The target is an ASCH domain-containing protein from Rhodobacterales.

Target sequence: MATLHLPLKGVYFDQIKSGEKVEEYRLATPFWVKRIEGREYDGIELAKGYPPKGDTSRRITRQWRGYRKTTITHPHFGPDPVEVYAIRVNP

Starting antibody Fv, with heavy (H:) and light (L:) chains each numbered sequentially: VH: QVQLVQSGAEVKKPGSSVKVSCKASGGIPEYNIAPISWVRQAPGQGLEWMGGINLEYGKRNYAQKFQGRVTITADESTSTAYMELSSLRSEDTAVYYCARVDYEYALDVWGQGTTVTVSS VL: DIQMTQSPSSVSTSVGDRVTITCRASQDIKKSLAWYQQKPGKAPKLLIYDASTLQSGVPSRFSGSGSGTDFTLTISTLQPEDFATYYCQQNYGPRSTFGGGTKVDIK

Folding the sequences together gives this model.
């Protein structure tokens, strides 16, 4: 099995590292559907941005505990609800 | 480390189109499909943002100045982004850069640039 | 679109001097501002993002400050390799814009 790679904005990376943030959201676009829908992973590697290989200070690992599919609204995505994957990233 | 390699220099006539490629390689494979912006620089001038593509969000954004003339696409399977500029004019003579957009929305990795010369 | 006004357009200076470059946004962009260095014939290089965060590998003599509409790039002790053109960029909205640039030349 493989590792799911989740690059993140730094503020969200820090929140996951601290345990404050327990789910990471991704839009159910074709890109994320291909990677998440019905998939199983050995683990998750979360990254602060796109660190070069070997920069371990900007990477953490988590156990794959699956996801839930839900709908949200947000001004950045327009007036209509959008589907998201809520990926578990902390217990 | 990830590298962005662009297609070679082009000489074009006014009214034609140019399509510049930008291939990502050398990093973690998942990072080779990161969002890409296109930035141009006319001789002796400053940097001008043209637009970008983010496959994660299924979005393309274009600077208003280029709306209707620029098309930005990407091929995930080859980790290659493309910028096509149509109805070329002499003032489109510039170096065209692609750059990776990190999650802080800064342009952290740049291609080498592609010189496009538009002359009659 | 958000206009970025960068000043000065050029500065003549000497090695060892403190150099200050400013960038002003036409609206509140919070801290969504980056600074780039460009040398002739080369692609730009990211120096600072999120207004004040130094990119990995950038010397500590470079610093950024500001939020809202007014931003500053400072080179505390100019080195020979710092003669270049500097650009700010807002990345707050869906359509990014660059400042006009500041050329830092030898006096």
């Amino acid at each position: 099995m493989a590792t799911l790679h989740l690059p993140l904005k730094g503020v969200y990376f820090d929140q996951i590292k601290s345990g404050e943030k327990v789910e990471e959201y991704r839009l159910a676009t074709p890109f994320w559907v291909k990677r998440i829908e019905g998939r199983e992973y050995d683990g998750i590697e979360l990254a602060k941005g796109y660190p070069p290989k070997g920069d371990t200070s900007r990477r953490i690992t988590r156990q794959w505990r699956g996801y839930r599919k839900t709908t949200i609204t947000h001004p950045h995505f327009g007036p209509d609800p959008v589907e998201v994957y809520a990926i578990r990233v902390n217990p | 480390q990830v590298q962005l390699v662009q297609s070679g220099a082009e000489v074009k006539k006014p009214g034609s189109s140019v399509k510049v490629s930008c291939k990502a390689s050398g990093g973690i494979p998942e990072y080779n499909i990161a969002p890409i912006s296109w930035v141009r620089q006319a001789p002796g001038q400053g940097l001008e943002w043209m637009g970008g593509i983010n496959l994660e969000y299924g979005k393309r954004n274009y600077a208003q100045k280029f709306q209707g003339r620029v098309t930005i696409t990407a091929d995930e399977s080859t980790s290659t982004a493309y910028m096509e500029l149509s109805s070329l004019r002499s003032e489109d003579t510039a170096v065209y850069y692609c750059a990776r957009v990190d999650y802080e929305y800064a342009l952290d990795v740049w291609g080498q640039g592609t010189t496009v010369t538009v002359s009659s | 679109d958000i206009q970025m006004t960068q000043s000065p357009s050029s500065v003549s200076t000497s090695v060892g001097d403190r150099v200050t470059i400013t960038c002003r946004a036409s609206q509140d962009i919070k801290k969504s501002l980056a600074w780039y260095q460009q040398k002739p014939g080369k692609a730009p290089k990211l120096l600072i993002y999120d207004a004040s965060t130094l990119q990995s590998g950038v010397p500590s003599r470079f610093s950024g400050s500001g939020s809202g509409t007014d931003f500053t790039l400072t080179i505390s002790t100019l080195q020979p390799e710092d003669f270049a053109t500097y650009y700010c960029q807002q990345n707050y909205g869906p359509r990014s814009t660059f400042g006009g640039g500041t050329k830092v030349d030898i006096k």

All structures and binding effects described here were computed, not observed in experiments.

Trial 1 introduced H:L55I and H:V101I, and predicted affinity decreased sharply. H:L55 in CDR-H2 had only grazed target T29 and F31, and H:V101 in CDR-H3 had grazed target Y50. The variant could not be placed on the target with confidence. Such light contacts did not explain so large a loss, and the starting design remained the running best.

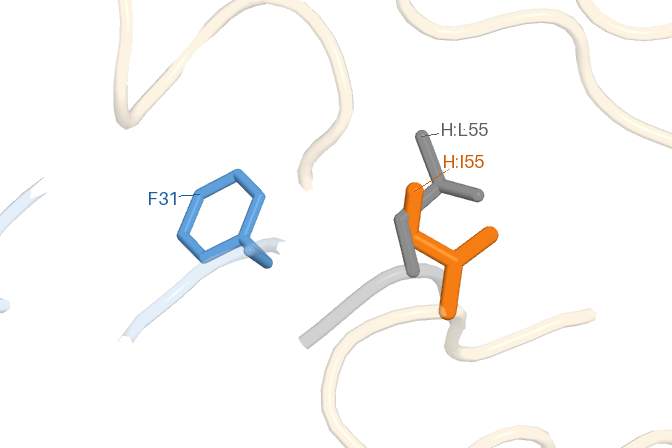
H:L55I beside target F31, with the old side chain in gray, the new one in orange and target residues in blue. In every panel, a dashed line is a polar contact in that particular model; the text counts only contacts that most of the models share.

Trial 2 paired H:I28Y with H:D102F and was predicted to be deleterious. In CDR-H1, the tyrosine kept the isoleucine's contact with target H5 and also reached K53. H:F102, like the aspartate before it, only skirted target Y50. Its neighbor H:Y103 lost target P7 and Y50, which may have outweighed the added contacts.

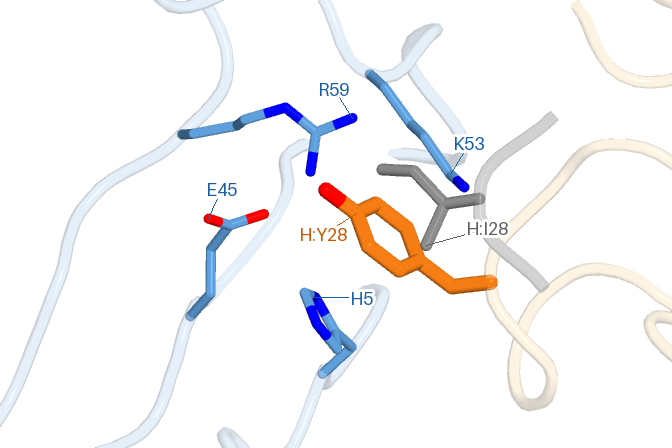
H:I28Y with target H5, E45, K53 and R59.

In trial 3, H:E30S, H:Y31G and H:E104Q made the design far less likely to bind, by the model. H:E30 had rested on target H5, H:Y31 on P7, Y50 and P51, and H:E104 on K9, with a hydrogen bond to the G10 backbone. No reliable pose emerged. Removing a ring and two negative charges together plausibly took away too much support.

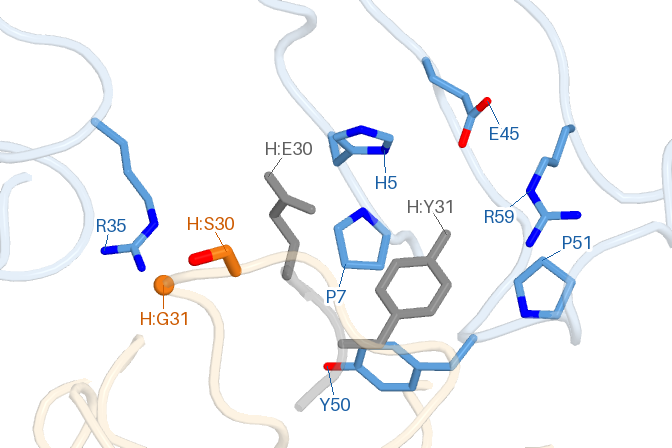
H:Y31G and H:E30S, laid onto the earlier design's pose, near target H5, P7, Y50 and P51.

The mutations of trial 4, H:Y57L and H:Y103D, were expected to reduce affinity. H:Y57 had lain against target L27, which the leucine merely brushed. H:Y103 had covered target P7, L8, K9 and Y50, whereas the aspartate met K9 and G49 and hydrogen-bonded to the G10 backbone. A small charged group was probably a poor cover for this largely nonpolar patch.

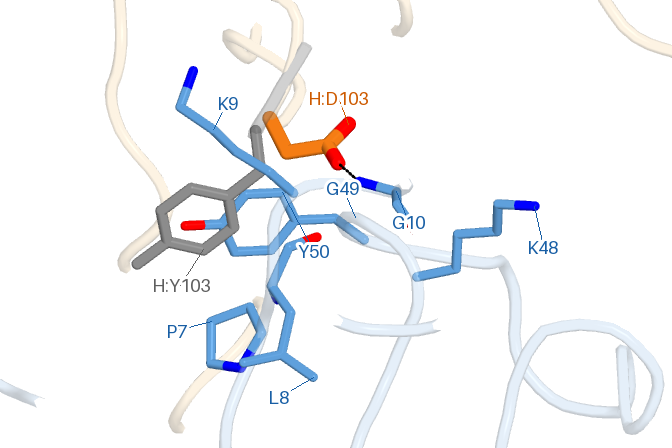
H:Y103D among target P7, L8, K9, G10, G49 and Y50.

Trial 5 combined H:Y31F, H:G58D and L:S32Y, and predicted affinity increased. The phenylalanine kept the contacts with target P7, Y50 and P51 without a hydroxyl. H:G58 had hardly met target T29, but the aspartate settled against both T29 and P30. L:Y32 came within slight reach of target K9, where serine had made no stable contact. Elsewhere, H:Y57 gained target F77 and H:R100 lost its hydrogen bond to the Y50 backbone. The added surface at H:58 was a plausible contributor, though it was not tested alone. All three mutations entered the running best.

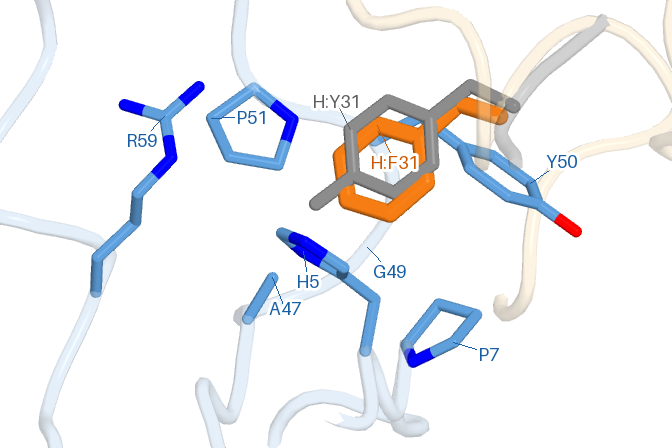
H:Y31F with target P7, Y50 and P51.

For trial 6, H:E30S, H:F31V and L:Y32D were predicted to be strongly deleterious. H:S30 traded target H5 for a backbone hydrogen bond with R35. The valine retained only target P7, giving up Y50 and P51, and L:D32 lost the faint touch on K9. Other binder residues gained contacts with target Y50, but these apparently did not compensate for the smaller CDR-H1 side chains.

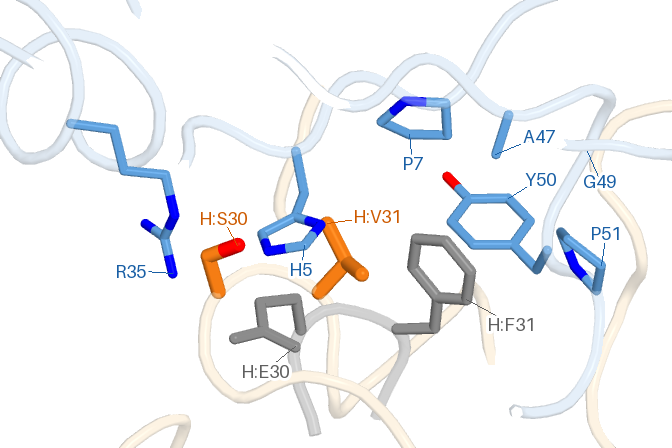
H:F31V and H:E30S near target H5, P7, R35, Y50 and P51.

With H:F31Y, H:E56D and H:Y103L, trial 7 was less likely to bind, by the model. The restored tyrosine kept the same partners. H:E56 had made a backbone hydrogen bond with target T29 and lain against F31 and W32, but the shorter aspartate made only glancing contacts. H:L103 left the patch around target P7 for K48 and R58. The pose moved, pulling H:D58 off target T29 and P30 and breaking the salt bridge from framework H:E76 to R35. Weaker anchoring at H:56 or H:103 could have allowed this.

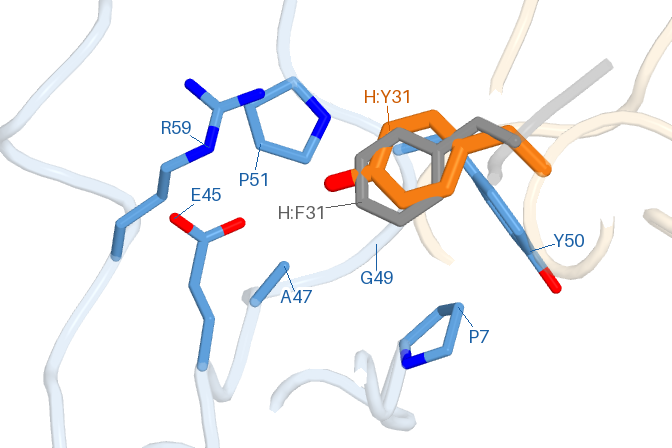
H:F31Y with target P7, Y50 and P51.

Trial 8 changed CDR-H3 with H:R100K, H:Y103W and H:E104D, and predicted affinity fell steeply. The lysine still met target Y50 and added a hydrogen bond to its backbone. The tryptophan, however, sat against target G10 and K48, abandoning the tyrosine's patch and its hydrogen bond to R26. H:D104 lost the bond to the target G10 backbone. Despite the chemical similarity, a bulkier ring and a shorter acid seemed to fit poorly together.

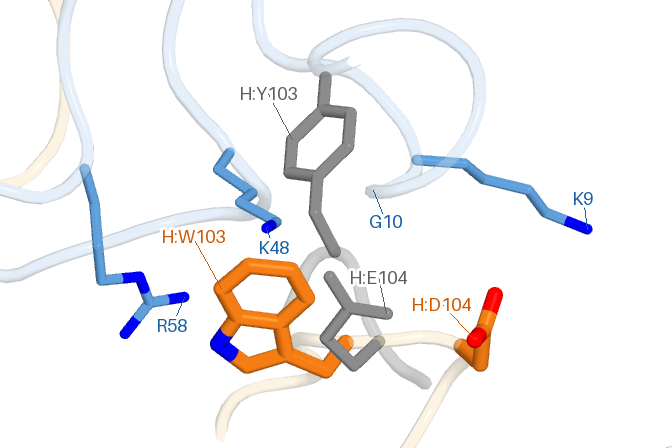
H:Y103W and H:E104D near target K9, G10, K48 and R58, with the old binder laid onto the new pose.

In trial 9, H:L55Y, H:Y57N and H:Y105L were expected to reduce affinity greatly. H:Y55 only skimmed target F31, the asparagine gave up the contact with F77, and H:L105 lost a marginal one with K9. H:D58 also came away from target T29 and P30, suggesting that CDR-H2 as a whole was less well seated.

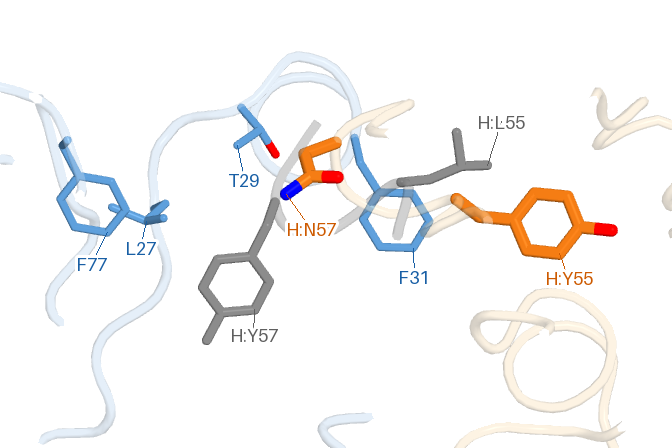
H:Y57N and H:L55Y with target L27, T29, F31 and F77.

Trial 10, with H:F31W, H:Y103M and L:Y32P, was predicted to be neutral. The flexible, nonpolar methionine covered target P7, L8, K9 and Y50 much as tyrosine had, adding G49 but lacking the hydrogen bond to R26. Neither H:W31 nor L:P32 held a stable contact, and H:E104 lost its bond to target G10. The contacts did not explain why these losses cost so little. The trial 5 design remained the running best.

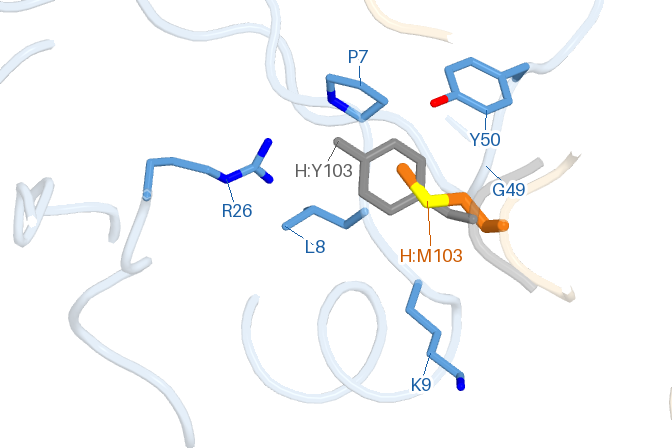
H:Y103M among target P7, L8, K9, R26, G49 and Y50.

H:I33E and H:Y57T left predicted affinity essentially unchanged in trial 11. The glutamate lay against target F31 as the isoleucine had, and the threonine exchanged F77 for L27. H:E104 gained a salt bridge with target K9, while H:D58 lost P30. Gains and losses may have balanced, and neither mutation was kept.

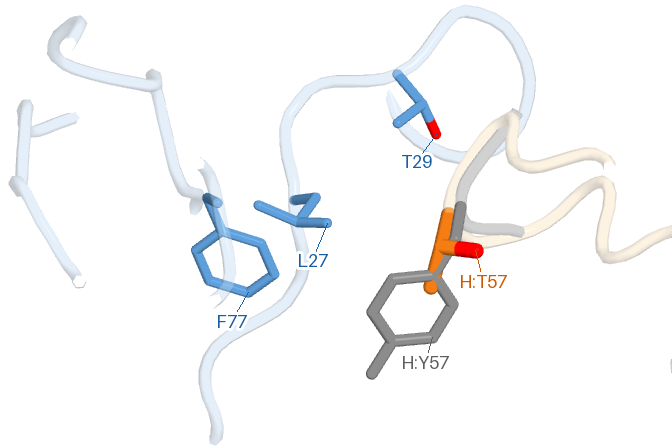
H:Y57T with target L27, T29 and F77.

Trial 12 made two CDR-H1 mutations, H:N32D and H:P35N, and was predicted to be beneficial. Neither new residue held a contact with the target, and of the old pair only the proline had grazed Y50. Around them, H:E30 gained target R35, H:A34 gained target F31, and H:E104 formed a salt bridge with K9, while H:F31 left Y50. The effect was probably indirect, perhaps through a change in loop shape on replacing the rigid proline. Both mutations were carried into the running best.

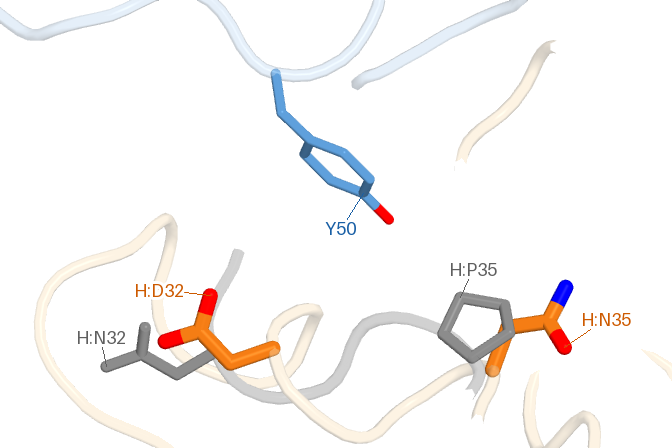
H:P35N and H:N32D with target Y50.

The trial 13 variant, carrying H:D58P and H:Y103N, was much less likely to bind, by the model. Proline lost target T29 and barely reached P30. The asparagine stayed on the tyrosine's patch and hydrogen-bonded to target Y50 and the P7 backbone. Yet H:E56 lost a salt bridge with target R26, and the recent contacts of H:E30 and H:A34 disappeared. Proline may have distorted CDR-H2, although the asparagine could have shared the cost.

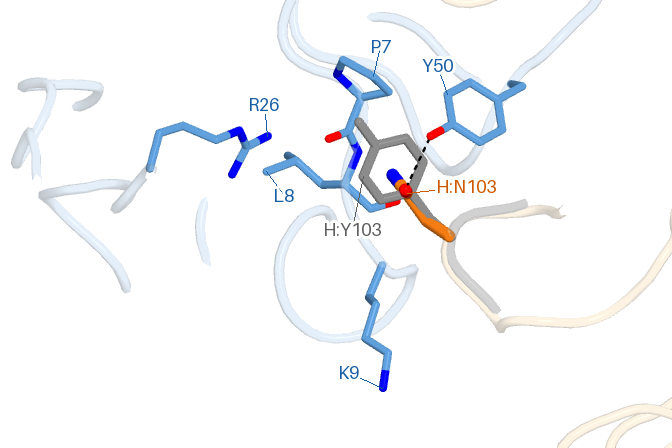
H:Y103N among target P7, L8, K9, R26 and Y50.

In trial 14, H:Y103T and H:Y105F had no appreciable effect on predicted affinity. Threonine preserved the contacts with target P7, L8 and Y50, added G49 and hydrogen-bonded to the L8 backbone. H:F105 lost only a slight touch on target K9. As with methionine, covering the patch seemed to matter more than having a ring. The running best was unchanged.

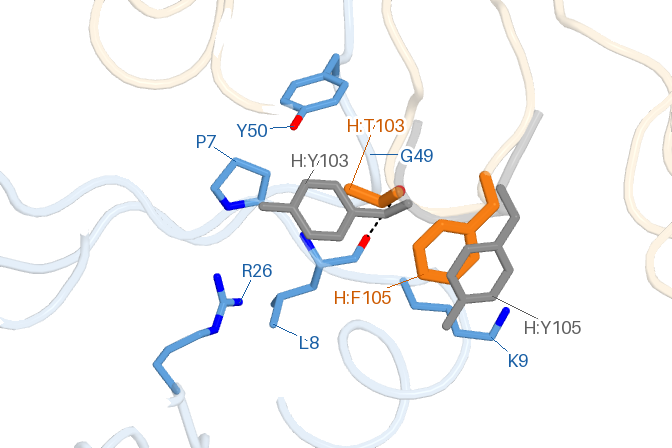
H:Y103T and H:Y105F near target P7, L8, K9, G49 and Y50.

Trial 15 replaced two glutamates through H:E30F and H:E56H, with a large decrease in predicted affinity. H:F30 still lay against target R35, but without a complementary charge. The histidine kept target T29, F31 and W32 and added a hydrogen bond to W32, yet lost the salt bridge with R26. H:E104 also lost its links to target K9 and G10. Similar packing apparently could not replace charge pairing.

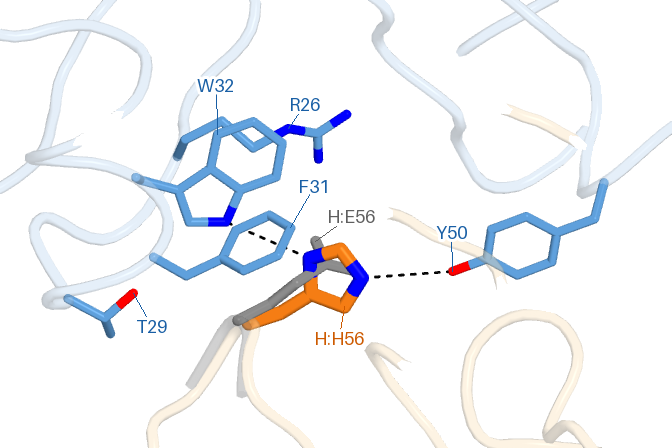
H:E56H with target R26, T29, F31 and W32.

H:F31Y and H:Y57R were predicted to be neutral in trial 16. The tyrosine kept the phenylalanine's current partners, target H5, P7, F31 and W32, adding Y50 and a hydrogen bond to the H5 backbone. Arginine retained target F77 and also reached L27. The extra contacts brought no net predicted gain, so the trial 12 design stayed the running best.

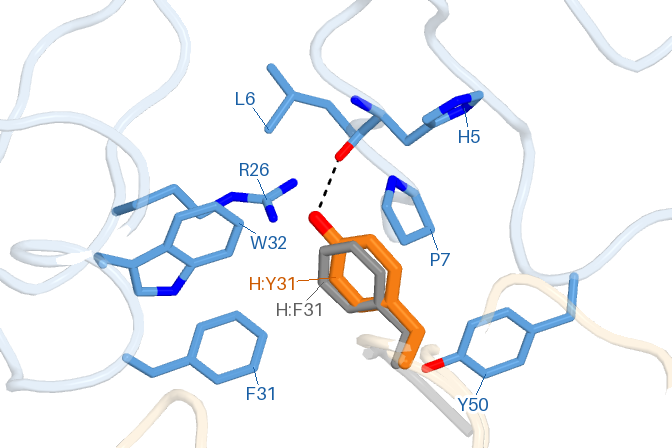
H:F31Y among target H5, P7, F31, W32 and Y50.

Trial 17 brought together H:E30R, H:D58G and H:Y105T and was expected to reduce affinity severely. The arginine placed a positive charge near target R35, where glutamate had offered a negative one. Glycine gave up the packing against target T29 and P30, and threonine lost the light contact with K9. The binder shifted, taking H:I28 off target H5 and H:F31 off target F31 and W32. Repulsion and lost CDR-H2 support were both plausible causes.

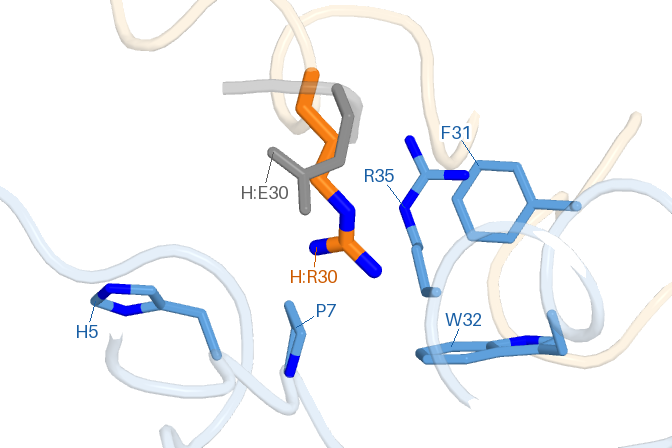
H:E30R with target H5, P7, F31, W32 and R35.

In trial 18, H:Y57F and H:R100G were predicted to be highly deleterious. Phenylalanine kept the contact with target F77, but glycine removed the arginine's contact with Y50, and H:E104 lost its salt bridge with K9. Since H:57 had changed in two neutral trials, H:R100G was the likelier cause, possibly by loosening CDR-H3.

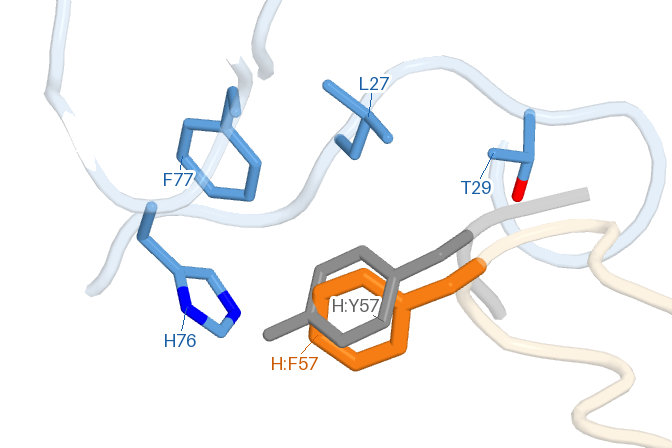
H:Y57F with target L27, T29, H76 and F77.

The best design overall came from trial 12 and carried H:Y31F, H:N32D, H:P35N, H:G58D and L:S32Y. Its interface was modelled with confidence, and it was predicted to bind far better than the starting design.

Final sequence: VH: QVQLVQSGAEVKKPGSSVKVSCKASGGIPEFDIANISWVRQAPGQGLEWMGGINLEYDKRNYAQKFQGRVTITADESTSTAYMELSSLRSEDTAVYYCARVDYEYALDVWGQGTTVTVSS VL: DIQMTQSPSSVSTSVGDRVTITCRASQDIKKYLAWYQQKPGKAPKLLIYDASTLQSGVPSRFSGSGSGTDFTLTISTLQPEDFATYYCQQNYGPRSTFGGGTKVDIK

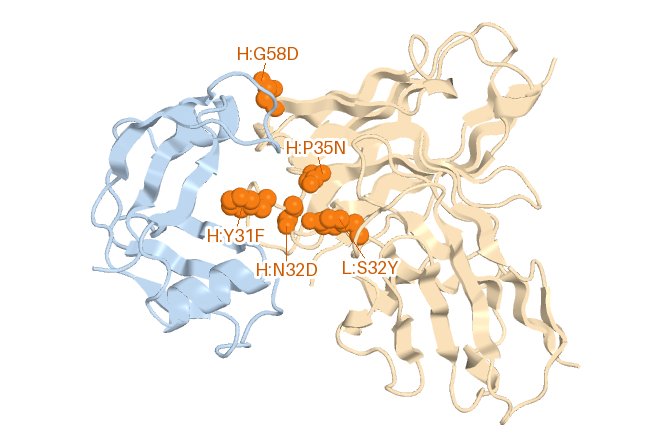
The final complex, with the target in pale blue, the binder in pale orange and side chains that differ from the start as orange spheres.

The predictions favored a heavy-chain interface that placed acids beside the target's basic residues: H:E56 at R26, H:E30 and H:E76 at R35, and H:E104 at K9. Every variant that replaced H:E30, H:E56 or H:E104 fared worse, including those with a shorter acid. Because mutations always came in groups, these preferences remain inferences.

Between the charges, the models favored covering the target's nonpolar surface. Phenylalanine or tyrosine at H:31 suited target H5, P7, F31 and W32, with H:I28 also on H5. At H:103, tyrosine, methionine or threonine covered target P7, L8 and Y50, whereas aspartate, asparagine, leucine and tryptophan appeared only in poorer variants. Aspartate at H:58 supplied contact with target T29 and P30, and arginine at H:100 with Y50. H:D32 and H:N35 were favored as a pair without touching the target, while H:57 tolerated tyrosine, threonine or arginine.

The predictions argued against positive charge near target R35, very small side chains at H:31, glycine or proline at H:58, and replacing H:L55 or H:R100. Additional hydrogen bonds did not reliably raise predicted affinity, so the models favored preserving the charge pairs and existing packing first.